Substitutions in a minibinder against the flagellar protein FliJ

The target is flagellar FliJ protein from Rhodobacterales: MPLSRKTKALEPIAEATSMAFETELMQLRRIAARERQLRLSLEALEKRAADRFLDQVDELSGSDLTFADGQDRAWRDWISTRRSNLQAELALVLADKSERMGQLTRALGRRDIAARLHGASLSVDRRAALARELAGLQDLAVLLKGRARQDRLN

The starting binder, 66 residues long and the first template, is: MTKEEYLNTLIDFFKELADDEDRRKVLRFSRESGGDLSKFFVKLVMDEKVFRKYLAFLQDKFDNED

The predicted pose of the binder on its target:
Amino acid sequence: MPLSRKTKALEPIAEATSMAFETELMQLRRIAARERQLRLSLEALEKRAADRFLDQVDELSGSDLTFADGQDRAWRDWISTRRSNLQAELALVLADKSERMGQLTRALGRRDIAARLHGASLSVDRRAALARELAGLQDLAVLLKGRARQDRLN
Amino acid sequence: MTKEEYLNTLIDFFKELADDEDRRKVLRFSRESGGDLSKFFVKLVMDEKVFRKYLAFLQDKFDNED
Repeated sequence: MPLSRKTKALEPIAEATSMAFETELMQLRRIAARERQLRLSLEALEKRAADRFLDQVDELSGSDLTFADGQDRAWRDWISTRRSNLQAELALVLADKSERMGQLTRALGRRDIAARLHGASLSVDRRAALARELAGLQDLAVLLKGRARQDRLN
Repeated sequence: MTKEEYLNTLIDFFKELADDEDRRKVLRFSRESGGDLSKFFVKLVMDEKVFRKYLAFLQDKFDNED
């Protein structure tokens, strides 16, 4: 079936909006994976901190090592700094994810509009092709009736 | 449509753009796409204002040819 010029002009738009939607979806999936990684890192960090705390409770029963041990303070500072850095990065990732979800919604809307316009134009082409076929059949029927009349007269 | 017919359509669209910002965007999309029509159209449809104007342009162009 031959496609109208309008349908052909809409094809790259329908394709481009679909590609743009898939690109936004892929970007959102990457950001969601990064969020998951950061949440797992924070969970692992809290487990390390909890395990160290339990070890320190066991050591409290007669040890002066915590008083003289700058390693304990350095460890607490390292945990606090690492948690803060992970939380800051997670906040940035969550903000980016929110923006990407908005962009994905708009890309979906544009894909839907382009698909509807392309489909409507294609339906017009199909109806025109059918109308041409019916006109051709009507012309043939007229010719066949004319032949039958001519045969009777001869 | 041929690649040449698509390019002519895009040139006609560009000539009808009155807004200097929209013209600059379309020229930027063309430069960034390096002559690849598929990349050009992806950039065009990602801009809501230019996308709506291009759809309206196509509708006017092809509805008036009948």

All structures and binding outcomes here are computed predictions, not measurements.

Q: In binder helix 3, Phe41 rests on target Pro12 and Ile13, and Met46 on target Ala20. Should I expect F41V with M46D to boost binding?

A: No, expect a steep decline, with no reliable binding arrangement. Shrinking a ring and placing a charge beside alanine could each spoil nonpolar packing.

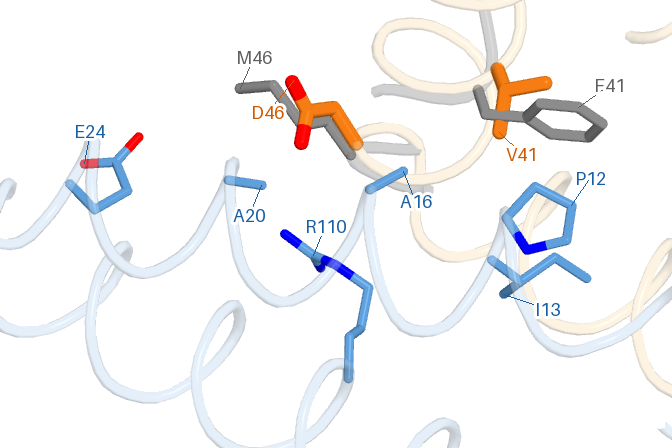
F41V and M46D near target Pro12, Ile13 and Ala20, with old side chains gray, new ones orange and target residues blue. Each close-up shows one of several predicted models, with close polar atoms joined by dashes; the description keeps to bonds found in a majority of the models.

Q: In binder helix 4, Phe51 contacts target Thr17 and Arg110, while Phe62 covers target Arg5, Lys6 and Ala9. Do F51W and F62Q make a better binder?

A: No, a far worse one is predicted, and its placement is uncertain. Tryptophan may be too bulky, or glutamine too polar to replace a ring.

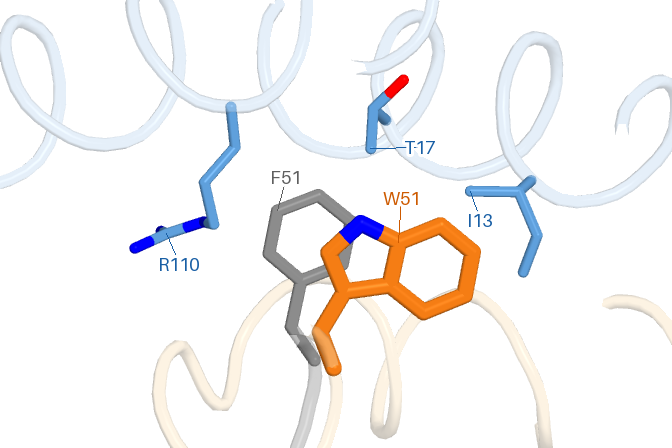
F51W, overlaid on the template's pose, with target Ile13, Thr17 and Arg110.

Q: Tyr6, in binder helix 1, touches target Pro12 and hydrogen-bonds to the target's Lys8 backbone. Glu48, in helix 4, forms a salt bridge with target Arg110. Is Y6D with E48A an upgrade?

A: No, it's a predicted sideways move, so the template stays. Both new residues only graze the target, and binder Met1 leaves target Lys8 and Ala9. These contacts appear dispensable.

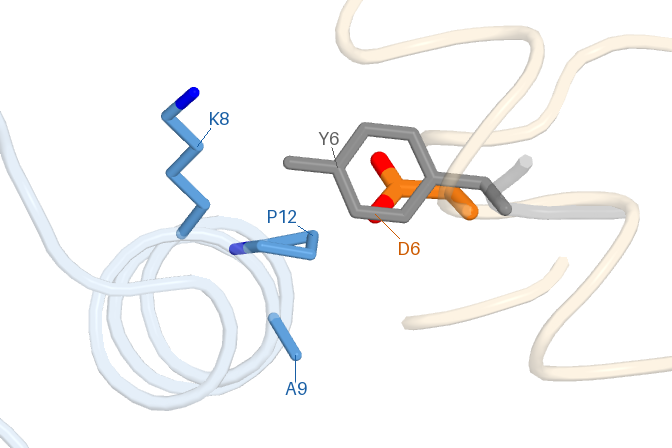
Y6D beside target Lys8, Ala9 and Pro12.

Q: Binder Phe62 lies across target Arg5, Lys6 and Ala9, and binder Asp63 pairs with that lysine's charge. Do F62M and D63E impair binding?

A: Yes, predicted binding is impaired, and no dependable complex emerges. The substitutions preserve hydrophobicity and charge, respectively, so shape or reach probably matters at one position or both.

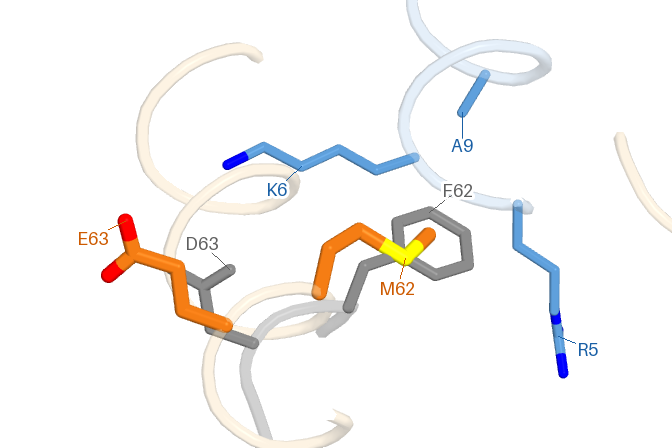
F62M and D63E with target Arg5, Lys6 and Ala9.

Q: Val45, in binder helix 3, nestles against target Ile13, Ala16 and Thr17, and its backbone hydrogen-bonds to target Arg110. Binder Phe51 shares Thr17 and Arg110. Does the V45I, F51L variant lose or gain affinity?

A: It loses a great deal of predicted affinity, with no convincing placement. Both positions remain hydrophobic, which suggests a problem of fit.

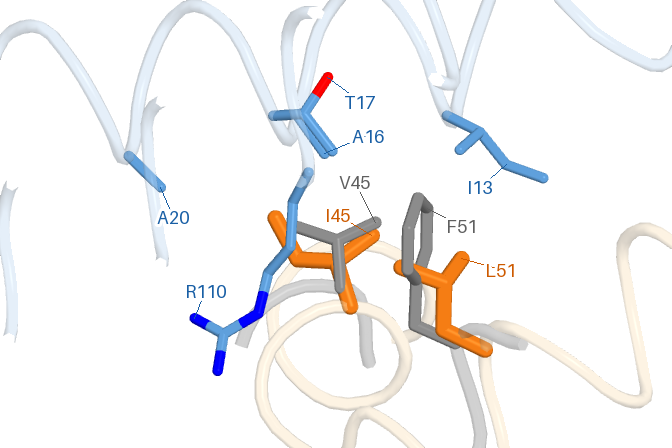
V45I and F51L near target Ile13, Ala16, Thr17 and Arg110.

Q: Binder Tyr6 meets target Lys8 and Pro12, while Gln59, in helix 4, only brushes target Lys6. Would Y6H with Q59M hurt the binder's grip?

A: No, the modelled grip improves, and this becomes the template. His6 keeps Pro12 without the hydrogen bond. Met59 lies against target Lys6 and Leu10, and this added nonpolar contact may help, though the step cannot separate the substitutions.

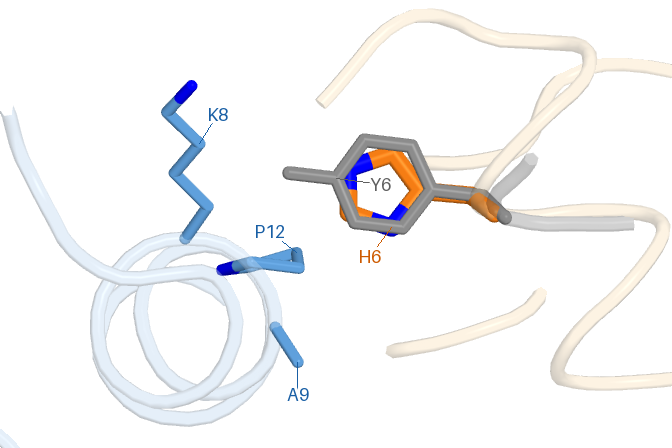
Y6H beside target Lys8, Ala9 and Pro12.

Q: Binder Met59 now sits on target Lys6 and Leu10. Should I expect M59A to boost binding?

A: No, expect a decline. Alanine makes no lasting target contact, suggesting that it takes a long side chain to reach the leucine and the lysine's hydrocarbon stem.

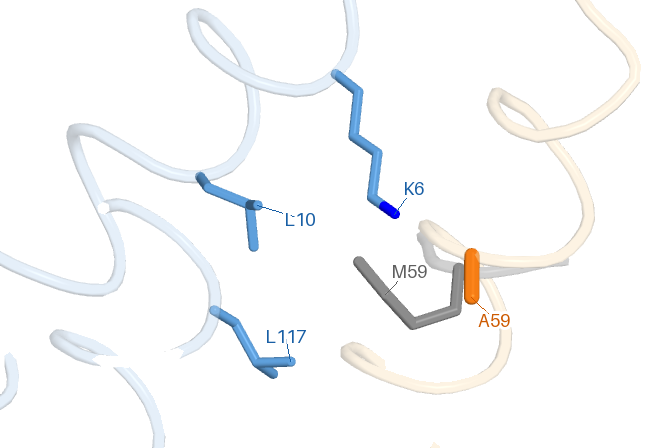
M59A with target Lys6, Leu10 and Leu117.

Q: Leu55, in binder helix 4, leans on target Leu117. Does L55I make a better binder?

A: No, it's predicted to be about the same, and leucine stays. Isoleucine also reaches Leu117, so this hydrophobic contact seems to accept either branching pattern.

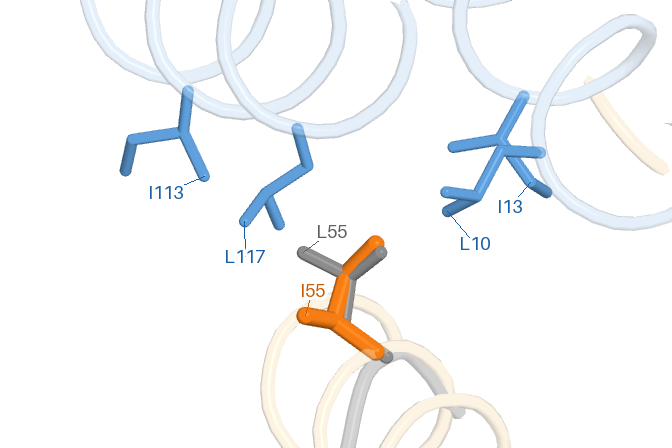
L55I with target Leu10, Ile13, Ile113 and Leu117.

Q: Binder Asp63 forms a salt bridge with target Lys6. Is D63W an upgrade over the template?

A: No, it's a predicted downgrade. Tryptophan finds no stable partner on the target, so the variant probably gives up a useful charge pair for nothing.

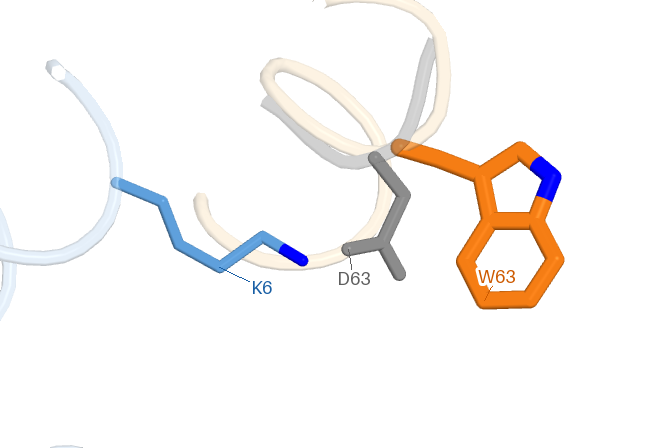
D63W beside target Lys6.

Q: In this template, binder Phe51 touches target Ile13, Thr17 and Arg110, and binder Asp63 pairs with target Lys6. Do F51M and D63N impair binding?

A: Yes, modelled binding suffers. Met51 retains only Arg110, and Asn63 offers Lys6 a neutral hydrogen bond in place of the salt bridge. Either loss could be responsible.

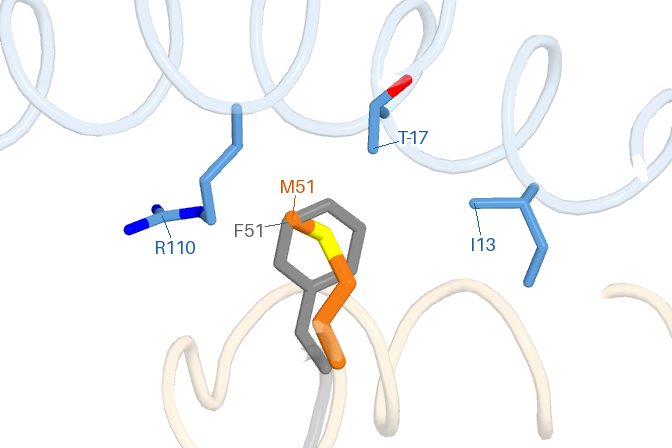
F51M with target Ile13, Thr17 and Arg110.

Q: Binder Val45 fits against target Ile13, Ala16 and Thr17, with a backbone bond to target Arg110. Does V45I alone lose or gain affinity?

A: Predicted affinity drops sharply. Ile45 keeps those contacts except Ile13, and its binder neighbors rearrange: Val42 leaves target Ala16 and Met19, Phe41 gains Ala16, and Leu55 and Leu58 gain Ile13. One extra carbon apparently disturbs a tight fit, which could also explain the earlier V45I, F51L result.

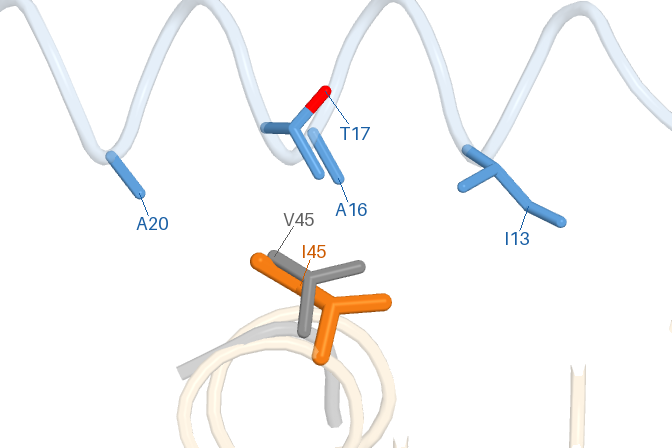
V45I with target Ile13, Ala16, Thr17 and Ala20.

Q: Binder Met46 rests on target Ala20, while Asp66, at the binder's tail, has no regular target contact. Would M46Q with D66N hurt the grip?

A: No, the computed grip improves, and both enter the template. Gln46 still meets Ala20, and Asn66 just skims target Lys6 and Val124. Such small contact changes do not explain the gain.

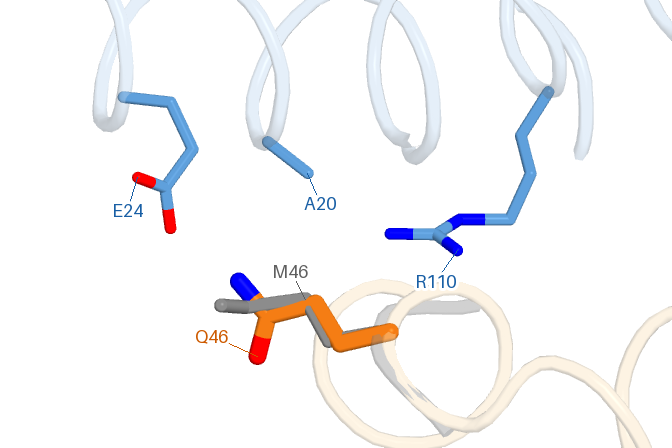
M46Q with target Ala20, Glu24 and Arg110.

Q: Binder Val45 sits against target Ile13, Ala16 and Thr17, and binder Asn66 lightly touches target Lys6 and Val124. Should I expect V45H with N66W to boost binding?

A: No, expect a severe decline and no trustworthy placement. Since even isoleucine fares badly at position 45, a larger, polar ring there is the likelier cause, though Trp66 may contribute.

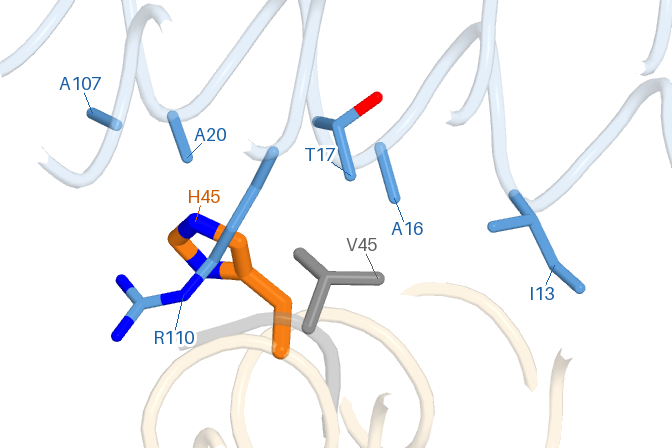
V45H near target Ile13, Ala16, Thr17 and Arg110.

Q: Binder His6 touches target Pro12, while Leu17, in a binder loop, makes no sustained target contact. Do H6F and L17T make a better binder?

A: No, the prediction is a worse one. Phe6 still touches Pro12 and Thr17 of the binder stays off the target, so the contacts leave this unexplained.

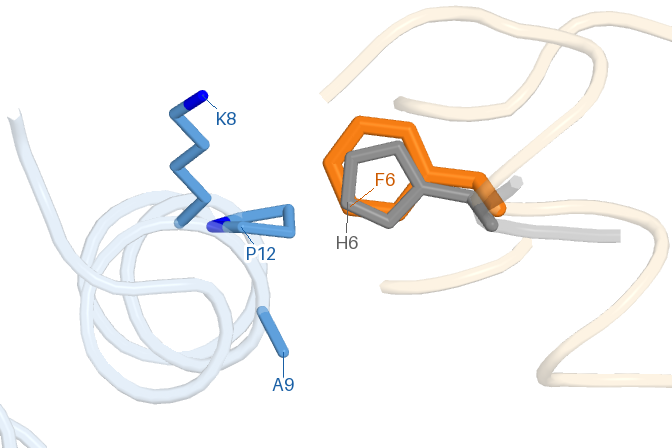
H6F beside target Lys8, Ala9 and Pro12.

Q: Binder His6 and Gln46 contact target Pro12 and Ala20, respectively. Is H6Y with Q46M, restoring both starting residues, an upgrade?

A: No, it's a modelled downgrade. Both contacts persist and Tyr6 regains its hydrogen bond to target Lys8, while binder Glu65 loses one to the target's Arg5 backbone. At least one of His6 and Gln46 seems useful, but this step cannot say which.

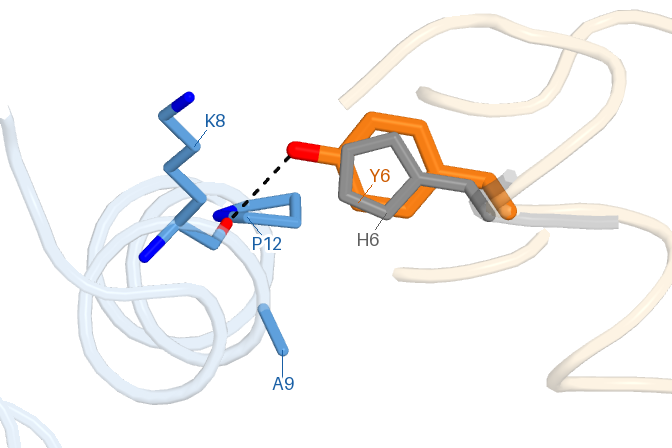
H6Y beside target Lys8, Ala9 and Pro12.

Q: Leu27, in binder helix 2, has no persistent contact with the target. Does L27E impair binding?

A: No, it improves predicted binding and joins the template. Glu27 also stays off the target, so contacts offer no explanation. It might benefit the binder's own fold or its long-range attraction to the target's basic residues.

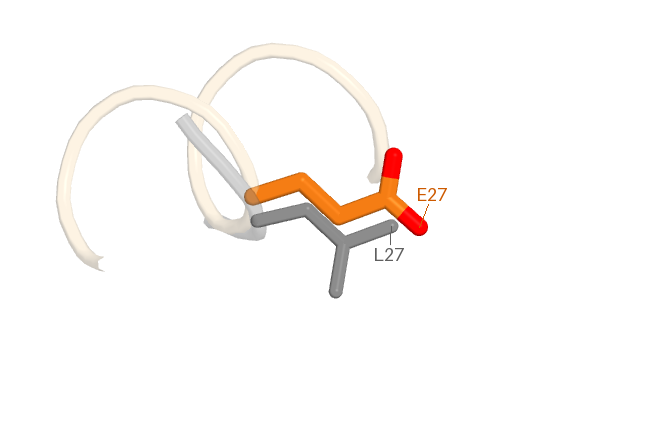
L27E, with no target residue close enough to draw.

Q: Neither Thr9 in binder helix 1 nor Ser30 in helix 2 consistently touches the target. Does the T9I, S30A variant lose or gain affinity?

A: Neither, according to the prediction, and the template stands. Ile9 only grazes target Ala9 and Ala30 remains apart, probably adding too little contact to matter.

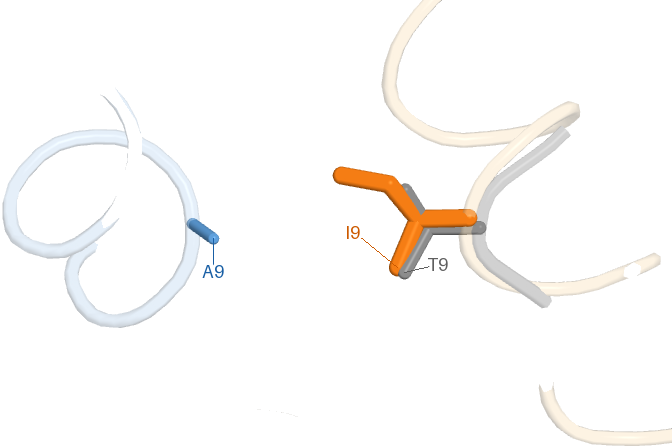
T9I beside target Ala9.

Q: Met1, at the binder's tip, touches target Lys8 and Ala9, and binder Phe51 contacts target Ile13, Thr17 and Arg110. Would M1I with F51Y hurt the grip?

A: No, predicted binding holds steady, and neither is kept. Ile1 comes off the target. Tyr51 loses Ile13 but keeps the other two and hydrogen-bonds to Arg110's backbone. Binder Glu48 packs less against that arginine, and binder Lys61 nears the like-charged target Arg5. Gains and losses may cancel.

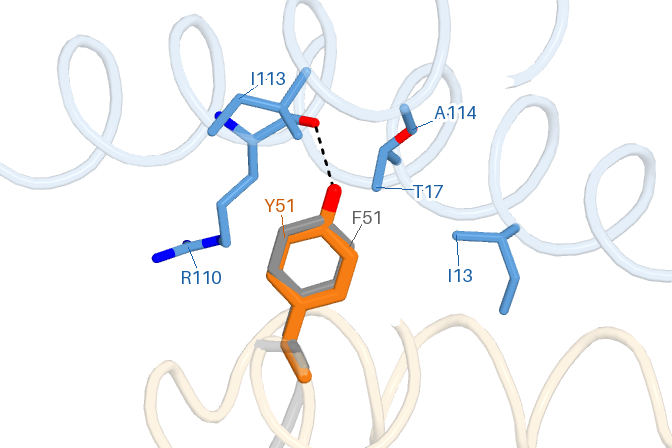
F51Y near target Ile13, Thr17 and Arg110.

Q: Val42, in binder helix 3, contacts target Ala16 and Met19, and Glu65, in the tail, forms a salt bridge with target Arg5. Should I expect V42S with E65D to boost binding?

A: No, expect little change, so the template stays. Ser42 scarcely reaches Ala16, and Asp65 touches Arg5 without the bridge. Binder Gln46 leaves target Ala20, and binder Met59 trades target Leu10 for Leu117. The interface appears able to absorb these shifts.

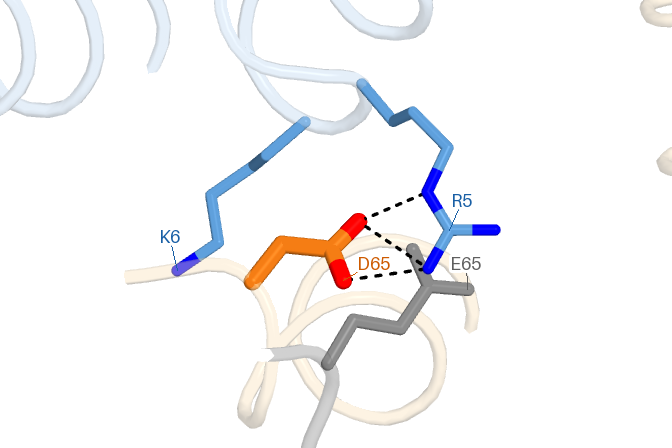
E65D beside target Arg5 and Lys6.

The best design carries Y6H, L27E, M46Q, Q59M and D66N, and is predicted to bind far better than the start, with a confidently modelled interface: MTKEEHLNTLIDFFKELADDEDRRKVERFSRESGGDLSKFFVKLVQDEKVFRKYLAFLMDKFDNEN

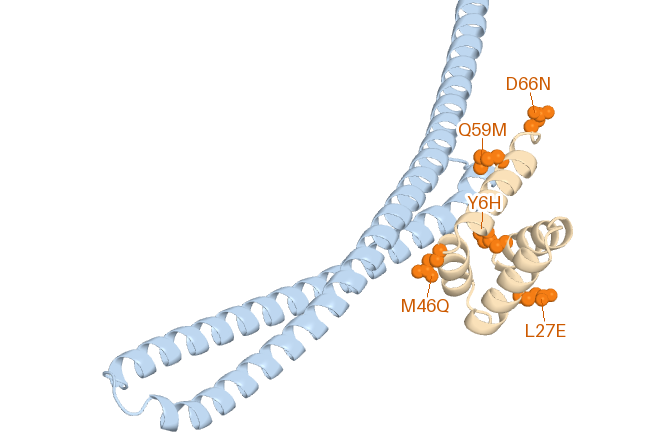
The final complex, with the target pale blue, the binder pale orange and side chains that differ from the start as orange spheres.

The predictions favor a binder whose helices 3 and 4 lay nonpolar side chains along the target helix running from Arg5 to Ala20, and against target Arg110 and Leu117. The clearest preferences are a compact valine at binder position 45, a long hydrophobic methionine at 59, and aspartate at 63 facing target Lys6. Paired substitutions suggest, less firmly, keeping phenylalanine at 41 and 62, and phenylalanine or tyrosine at 51. Position 55 accepts leucine or isoleucine.

Glu27 is favored despite making no target contact, and His6, Gln46 and Asn66 are worth retaining, though their individual effects are unresolved. Contacts from binder positions 1, 42, 48 and 65 look more forgiving. The predictions argue against added bulk at 45, even a single carbon, against trimming 59 to alanine, and against giving up the short acidic side chain at 63.